# Shaping a minibinder against a bacterial universal stress protein

The target, a bacterial universal stress protein, has this sequence: MKIIVPSAGPVPDQRTAGYVINIAKRLNAQLVVLRVLMEKETEAVGEQSLSLFIEKGKKEKVPVIGILRRGDIASVIIEVAEEKSVDLIILGVSRGEIVAEWLNAEAMEKTDIPVLIIPKWVPPADRS

The starting binder, 88 residues long, has this one: MLKRYKLTIEIPLSGGDPFSLAFNIDISEEEFKENKEKIKKKFIKFEEVAKVIRTLLEMYFEKEEIDENLDEEDEEFYKILIKAYKLQ

Computed backbone of the complex, before any changes:
């Protein structure tokens, strides 16, 4: 099983990277971390955005590869997901514009790959 | 004739936004209305979806070995919401 997760940058990723790695670990999945570079963002700076996932993957023994691309975020996600034969796309709520675009019928018609949207914060389970 | 539907499965969390899993299926309108369990068995991708749902439930509720074959009783217990939209 192979999962793709777009990186939102080092600060937003601090909330989600541990959770995404745990999902991948439980699914026995390889993780593809994608950074879509902003117009003036260098590859070196882009690789810093990937490093949090790579470090956490090493610690938890989850295979992680990092990919840098340029272009429209939604289009690049679909292109890389198809290129790498991805089974699941994970999006965080903090990428609201991508979430809205992905839930748009036109974007959903472009791929059959399932999309998991995770909340910004996961509260403790109610055990009552 | 096959129609394309977007399915969304939501697992609500206490006090926050839900987990939301969305995917497309191509089925006849008759098959879509007949039985969700029949749809699950017909498409191999539903097996991967069931694994994801089980994993999220196990992580959130701190449980081991939740059955991948969720039934109506499980949907009520976990308050799982399934929504379907016909795409044009």

The site includes a target strand (Val115 to Ile118), its neighbouring loops, and helices carrying Tyr19, Ile23, Arg26 and Leu103. The binder pairs its second strand with the target strand and lays its second helix alongside. All structures and binding outcomes here are computed, and none has been tested by experiment. Each mutant carries one or more swaps in the binder and is compared with the baseline, the best design so far.

## The paired strand and its surroundings

Would changing serine 20 to leucine be expected to raise or lower binding? Neither; it likely leaves binding unchanged. Both residues sit in the second strand, pairing backbones with target Ile117 and packing against it. Leucine also reaches target Leu103, while a salt bridge elsewhere disappears. The baseline keeps serine.

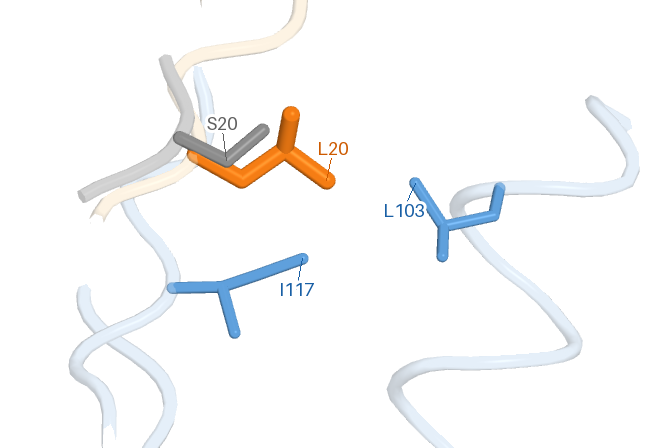
Serine 20 to leucine beside target Leu103 and Ile117, with the old side chain gray, the new one orange and target residues blue. The close-ups each come from a single predicted structure, whose polar contacts are dashed; the description keeps to bonds found in a majority of the models.

Does the tyrosine 60 to serine mutant hold onto the target as well as before? No, it is predicted to hold less well. From the second helix, tyrosine lies against target Val122, Pro124 and Ala125 and hydrogen-bonds to the Pro124 backbone. Serine, probably too short, makes no lasting contact, so tyrosine stays.

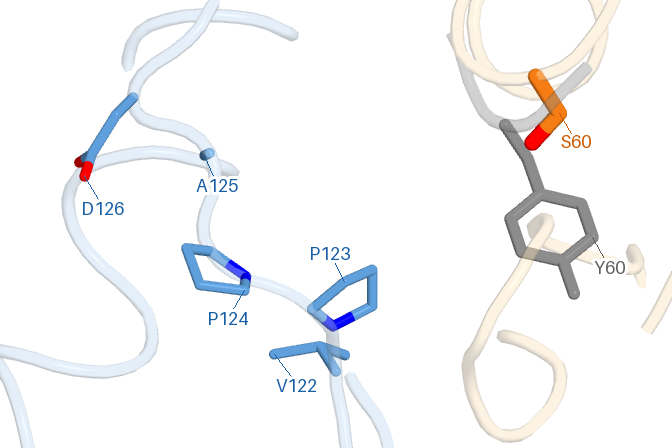
Tyrosine 60 to serine beside target Val122 to Asp126.

Will glutamine 88 to isoleucine let the binder engage the target more strongly? No, far less strongly in the model. Neither residue steadily touches the target from the binder's tail. Elsewhere, binder Arg4 loses its hydrogen bond to target Glu109, but the contacts do not explain so large a drop. Glutamine stays.

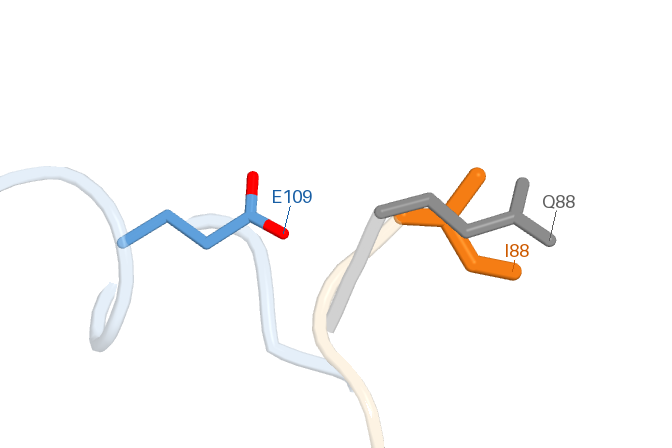
Glutamine 88 to isoleucine near target Glu109.

Is binding enhanced by methionine 59 to alanine? No, predicted binding is greatly diminished. Methionine reaches from the second helix to target Tyr19, Asn22, Ile23 and Arg26, whereas the mutant cannot be placed reliably on the target. Alanine's lone methyl group presumably leaves this patch unfilled, and the swap is dropped.

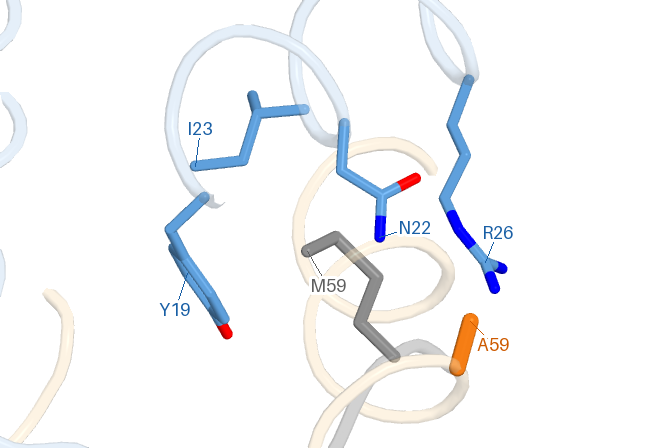
Methionine 59 to alanine, laid onto the earlier pose, beside target Tyr19, Asn22, Ile23 and Arg26.

Is alanine 22 to methionine affinity-enhancing, affinity-reducing or neutral? Affinity-enhancing, by prediction. Alanine pairs its backbone with target Val115. Methionine keeps that bond and adds packing against target Ile117, so its flexible, nonpolar chain probably covers surface that alanine leaves bare. This mutant becomes the baseline.

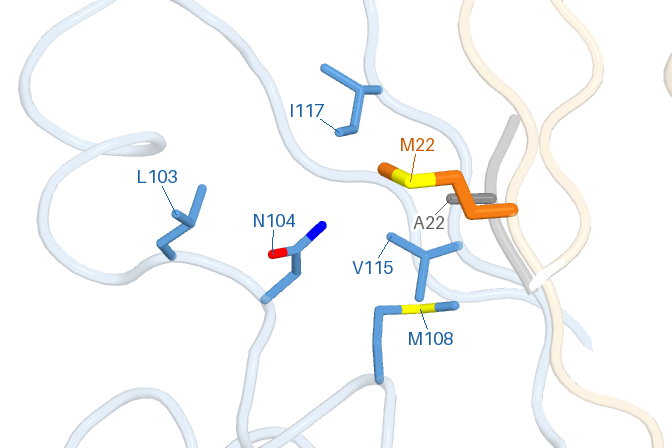
Alanine 22 to methionine near target Leu103, Val115 and Ile117.

## The binder's sheet and second helix

Would arginine 4 to lysine, glutamate 48 to serine and leucine 56 to isoleucine together raise or lower binding? Lower it, the model suggests. In the first strand, lysine keeps the salt bridge to target Asp112 but loses arginine's hydrogen bonds to the Glu109 and Thr111 backbones. In the helix, serine removes a like charge near target Asp87, and isoleucine touches target Ile23 as well as Leu116. The lost bonds may matter, but no swap can be blamed alone, and none is kept.

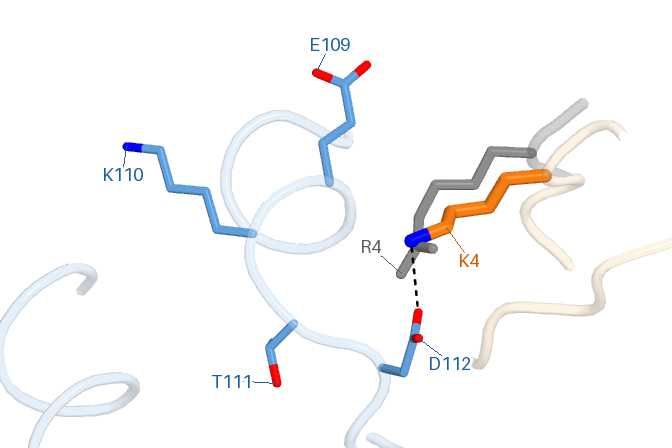
Arginine 4 to lysine beside target Glu109 to Asp112.

Does the binder hold on as well with arginine 4 to asparagine, methionine 22 to phenylalanine and methionine 59 to tyrosine? No, it is predicted to hold far less well. No dependable bound arrangement emerges. Asparagine lacks the charge that pairs with target Asp112, and rigid rings replace flexible chains against target Ile117 and Ile23. Any of these could be responsible, and the baseline stands.

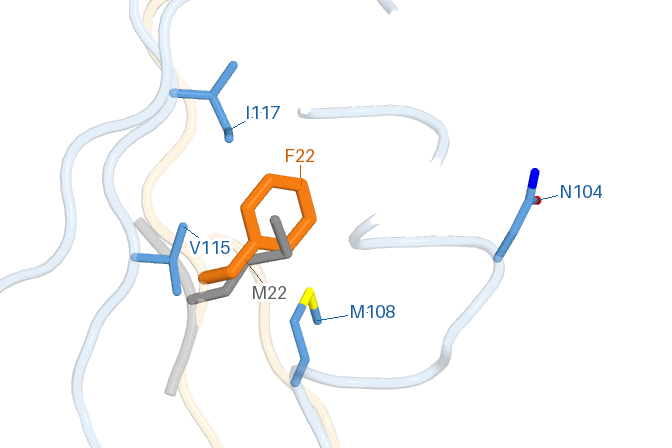
Methionine 22 to phenylalanine near target Asn104, Met108, Val115 and Ile117.

Will leucine 21 to asparagine strengthen engagement? No, the computed engagement is far weaker. Leucine rests on target Leu116 from the second strand, while the mutant finds no convincing placement. A polar amide probably suits this greasy spot poorly, so leucine stays.

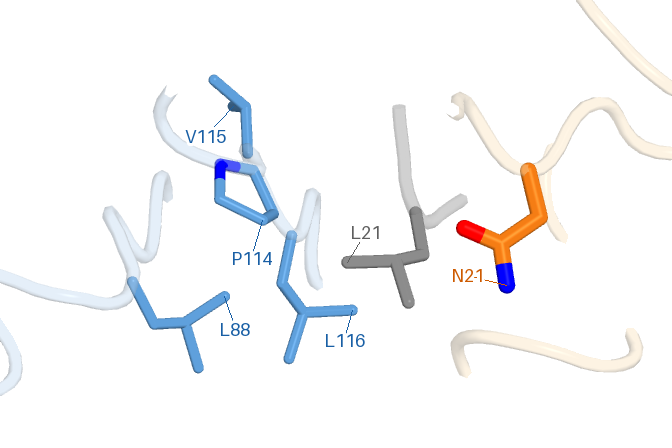
Leucine 21 to asparagine, laid onto the earlier pose, near target Leu88 and Pro114 to Leu116.

Is binding enhanced by combining proline 18 to serine, phenylalanine 23 to lysine and lysine 86 to arginine? Yes, the prediction is enhanced binding. Position 18 only grazes target Ile117 and Pro119 either way, and position 86, in the third strand, makes no steady contact. Lys23 preserves phenylalanine's packing on target Pro114 and adds a hydrogen bond to the Asp112 backbone. Binder Gly16 and Asp17 also gain polar contacts with target Arg95. The credit cannot be divided, and all three swaps enter the baseline.

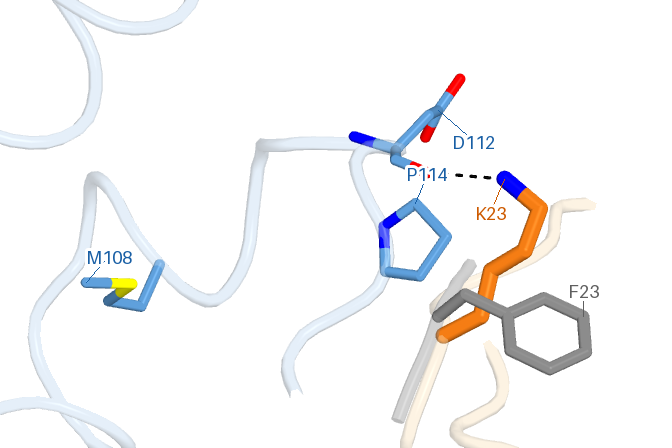
Phenylalanine 23 to lysine beside target Met108, Asp112 and Pro114.

Is asparagine 24 to aspartate affinity-enhancing, affinity-reducing or neutral? Neutral, as modelled. Asparagine, in the second strand, hydrogen-bonds to the backbones of target Met108, Glu109 and Thr111. Aspartate lacks the amide donor and merely rests against Met108. New packing elsewhere, on target Val122 and Ala125, may compensate. The baseline keeps asparagine.

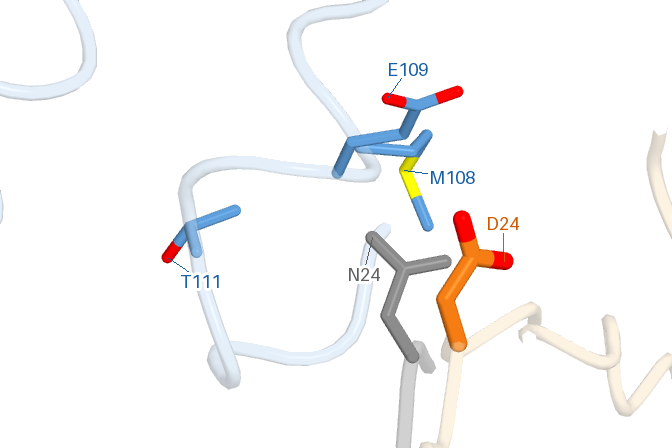
Asparagine 24 to aspartate beside target Met108, Glu109 and Thr111.

## The helix face and the target's loops

Would valine 52 to proline be expected to raise or lower binding? Lower it, most likely. Valine touches target Leu27, whereas proline touches Leu88, and the binder's links to target Arg95 disappear. Proline cannot donate a backbone hydrogen bond and may distort the second helix. Valine stays.

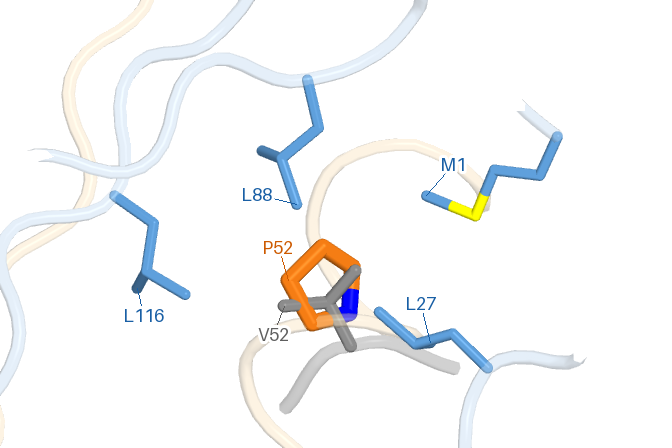
Valine 52 to proline near target Leu27, Leu88 and Leu116.

Does a mutant with leucine 13 to isoleucine, leucine 56 to methionine and tyrosine 60 to histidine hold on as well? No, its predicted hold is far weaker. Position 13, in the first strand, still meets target Pro119. Position 56 leaves target Leu116 for Tyr19, Ile23 and Arg26, while position 60 trades Val122 for Pro123, Arg127 and a hydrogen bond to the Pro124 backbone. Salt bridges to target Arg26 and Arg95 vanish. The new contacts seem not to make up for the old, though no swap is isolated. All are discarded.

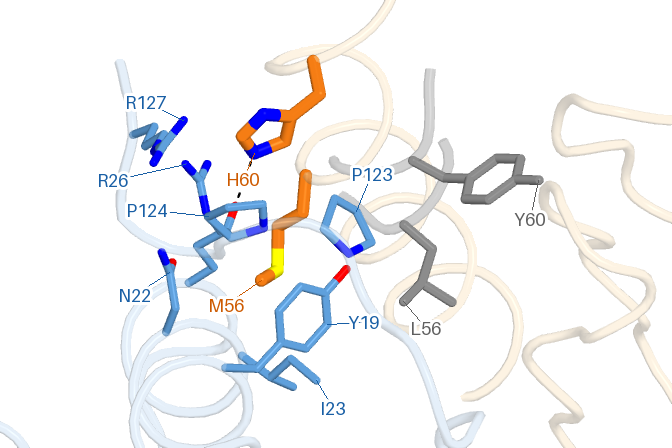
Tyrosine 60 to histidine and leucine 56 to methionine, with the old binder laid onto the new pose, near target Tyr19, Ile23, Arg26, Pro123 and Arg127.

Will phenylalanine 19 to arginine let the binder engage more strongly? No, it is expected to engage far less strongly. Phenylalanine, in the second strand, nestles against target Tyr19, Ile118 and Pro119, and the mutant has no trustworthy bound position. Burying a charge among these largely nonpolar groups is probably costly, so the ring stays.

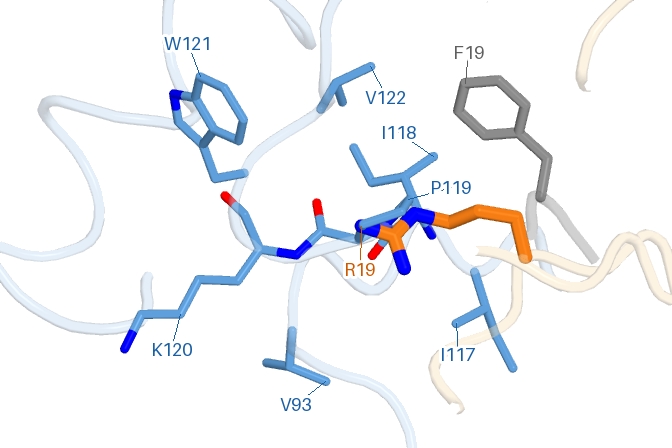
Phenylalanine 19 to arginine, laid onto the earlier pose, beside target Ile117 to Val122.

Is binding enhanced by serine 14 to lysine, serine 20 to leucine and methionine 59 to leucine together? No, it is essentially unaltered in the model. Loop position 14 has no steady contact either way, Leu20 adds packing on target Ile117, and the links to target Arg95 are lost. Leu59 covers the same target helix patch as methionine, suggesting that another sizeable aliphatic chain can serve there. The baseline is unchanged.

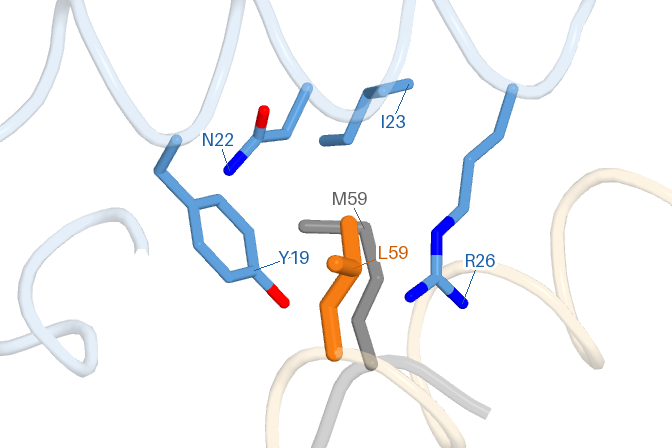
Methionine 59 to leucine beside target Tyr19, Asn22, Ile23 and Arg26.

Is tyrosine 60 to glutamate affinity-enhancing, affinity-reducing or neutral? The calculation makes it affinity-reducing. Tyrosine leans on target Val122, whereas glutamate only brushes Pro123, and the Arg95 links again disappear. Together with the serine mutant, this suggests that the proline-rich target loop prefers a broad ring to these polar chains. Tyrosine stays.

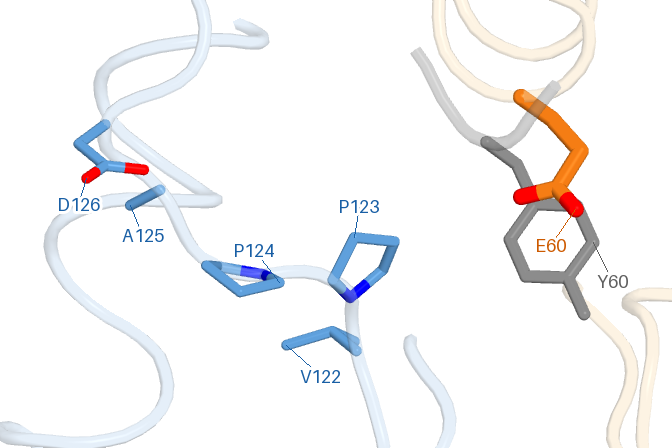
Tyrosine 60 to glutamate beside target Val122 to Asp126.

## Along the binder's strands

Would lysine 6 to arginine raise or lower binding? Raise it, according to the prediction. In the baseline, this first-strand lysine has no steady contact. Arginine hydrogen-bonds to the backbone of target Leu103, as lysine does in the starting design, and binder Phe19 regains target Val122. Arginine's longer reach and multiple donors plausibly steady that bond. This mutant becomes the baseline.

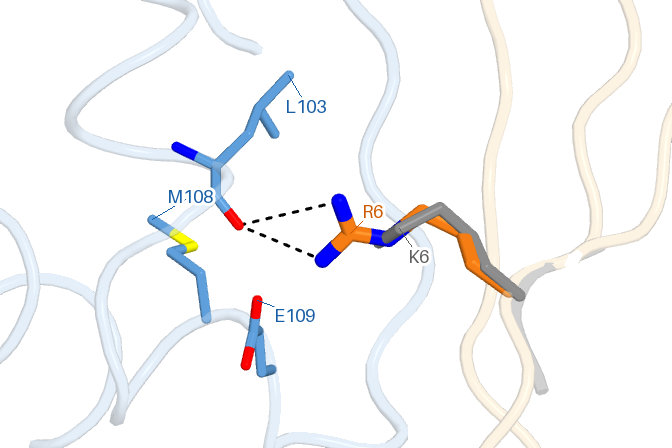
Lysine 6 to arginine near target Leu103, Met108 and Glu109.

Does the leucine 21 to arginine mutant hold on as well as before? No, far less well by prediction. Leucine packs against target Leu116, but the arginine mutant, like the asparagine one, cannot be placed with confidence. Both results point to a need for a nonpolar side chain, and leucine stays.

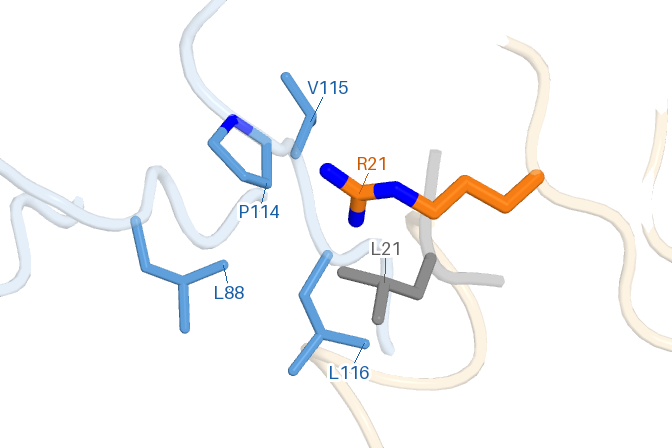
Leucine 21 to arginine, laid onto the earlier pose, near target Leu88 and Pro114 to Leu116.

## What this target wants

The best design carries Arg6, Ser18, Met22, Lys23 and Arg86. Its interface is modelled with confidence, and its predicted binding is far better than the starting design's.

Its sequence is: MLKRYRLTIEIPLSGGDSFSLMKNIDISEEEFKENKEKIKKKFIKFEEVAKVIRTLLEMYFEKEEIDENLDEEDEEFYKILIKAYRLQ

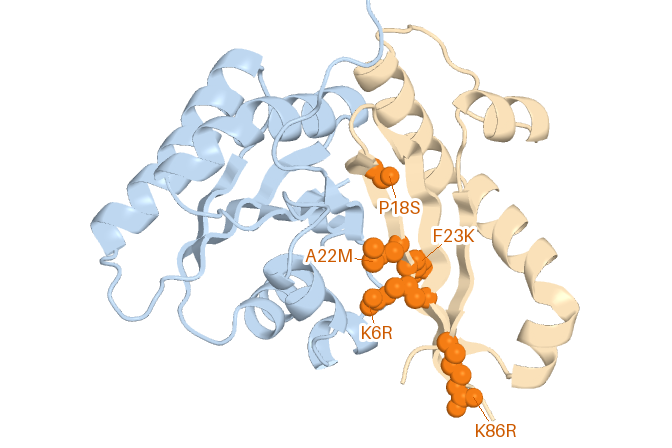
The final complex, with the target pale blue, the binder pale orange and the changed side chains as orange spheres.

The predictions favor a binder strand that pairs with target Val115 and Ile117 through positions 22 and 20 and carries nonpolar side chains: phenylalanine at 19, leucine at 21 and methionine at 22. On the binder's helix, they favor methionine, or perhaps leucine, at 59 against the target's Tyr19 to Arg26 patch, and tyrosine at 60 against its proline-rich loop.

At the rim, they favor hydrogen-bond donors that reach the target backbone: arginine at binder position 6 and, on evidence from combined swaps only, arginine at 4 and lysine at 23. Positions 20 and 24 tolerate the alternatives tried. The predictions argue against polar or charged residues at 19 and 21, alanine at 59, serine or glutamate at 60, proline at 52 and, for reasons the contacts leave unclear, isoleucine at 88.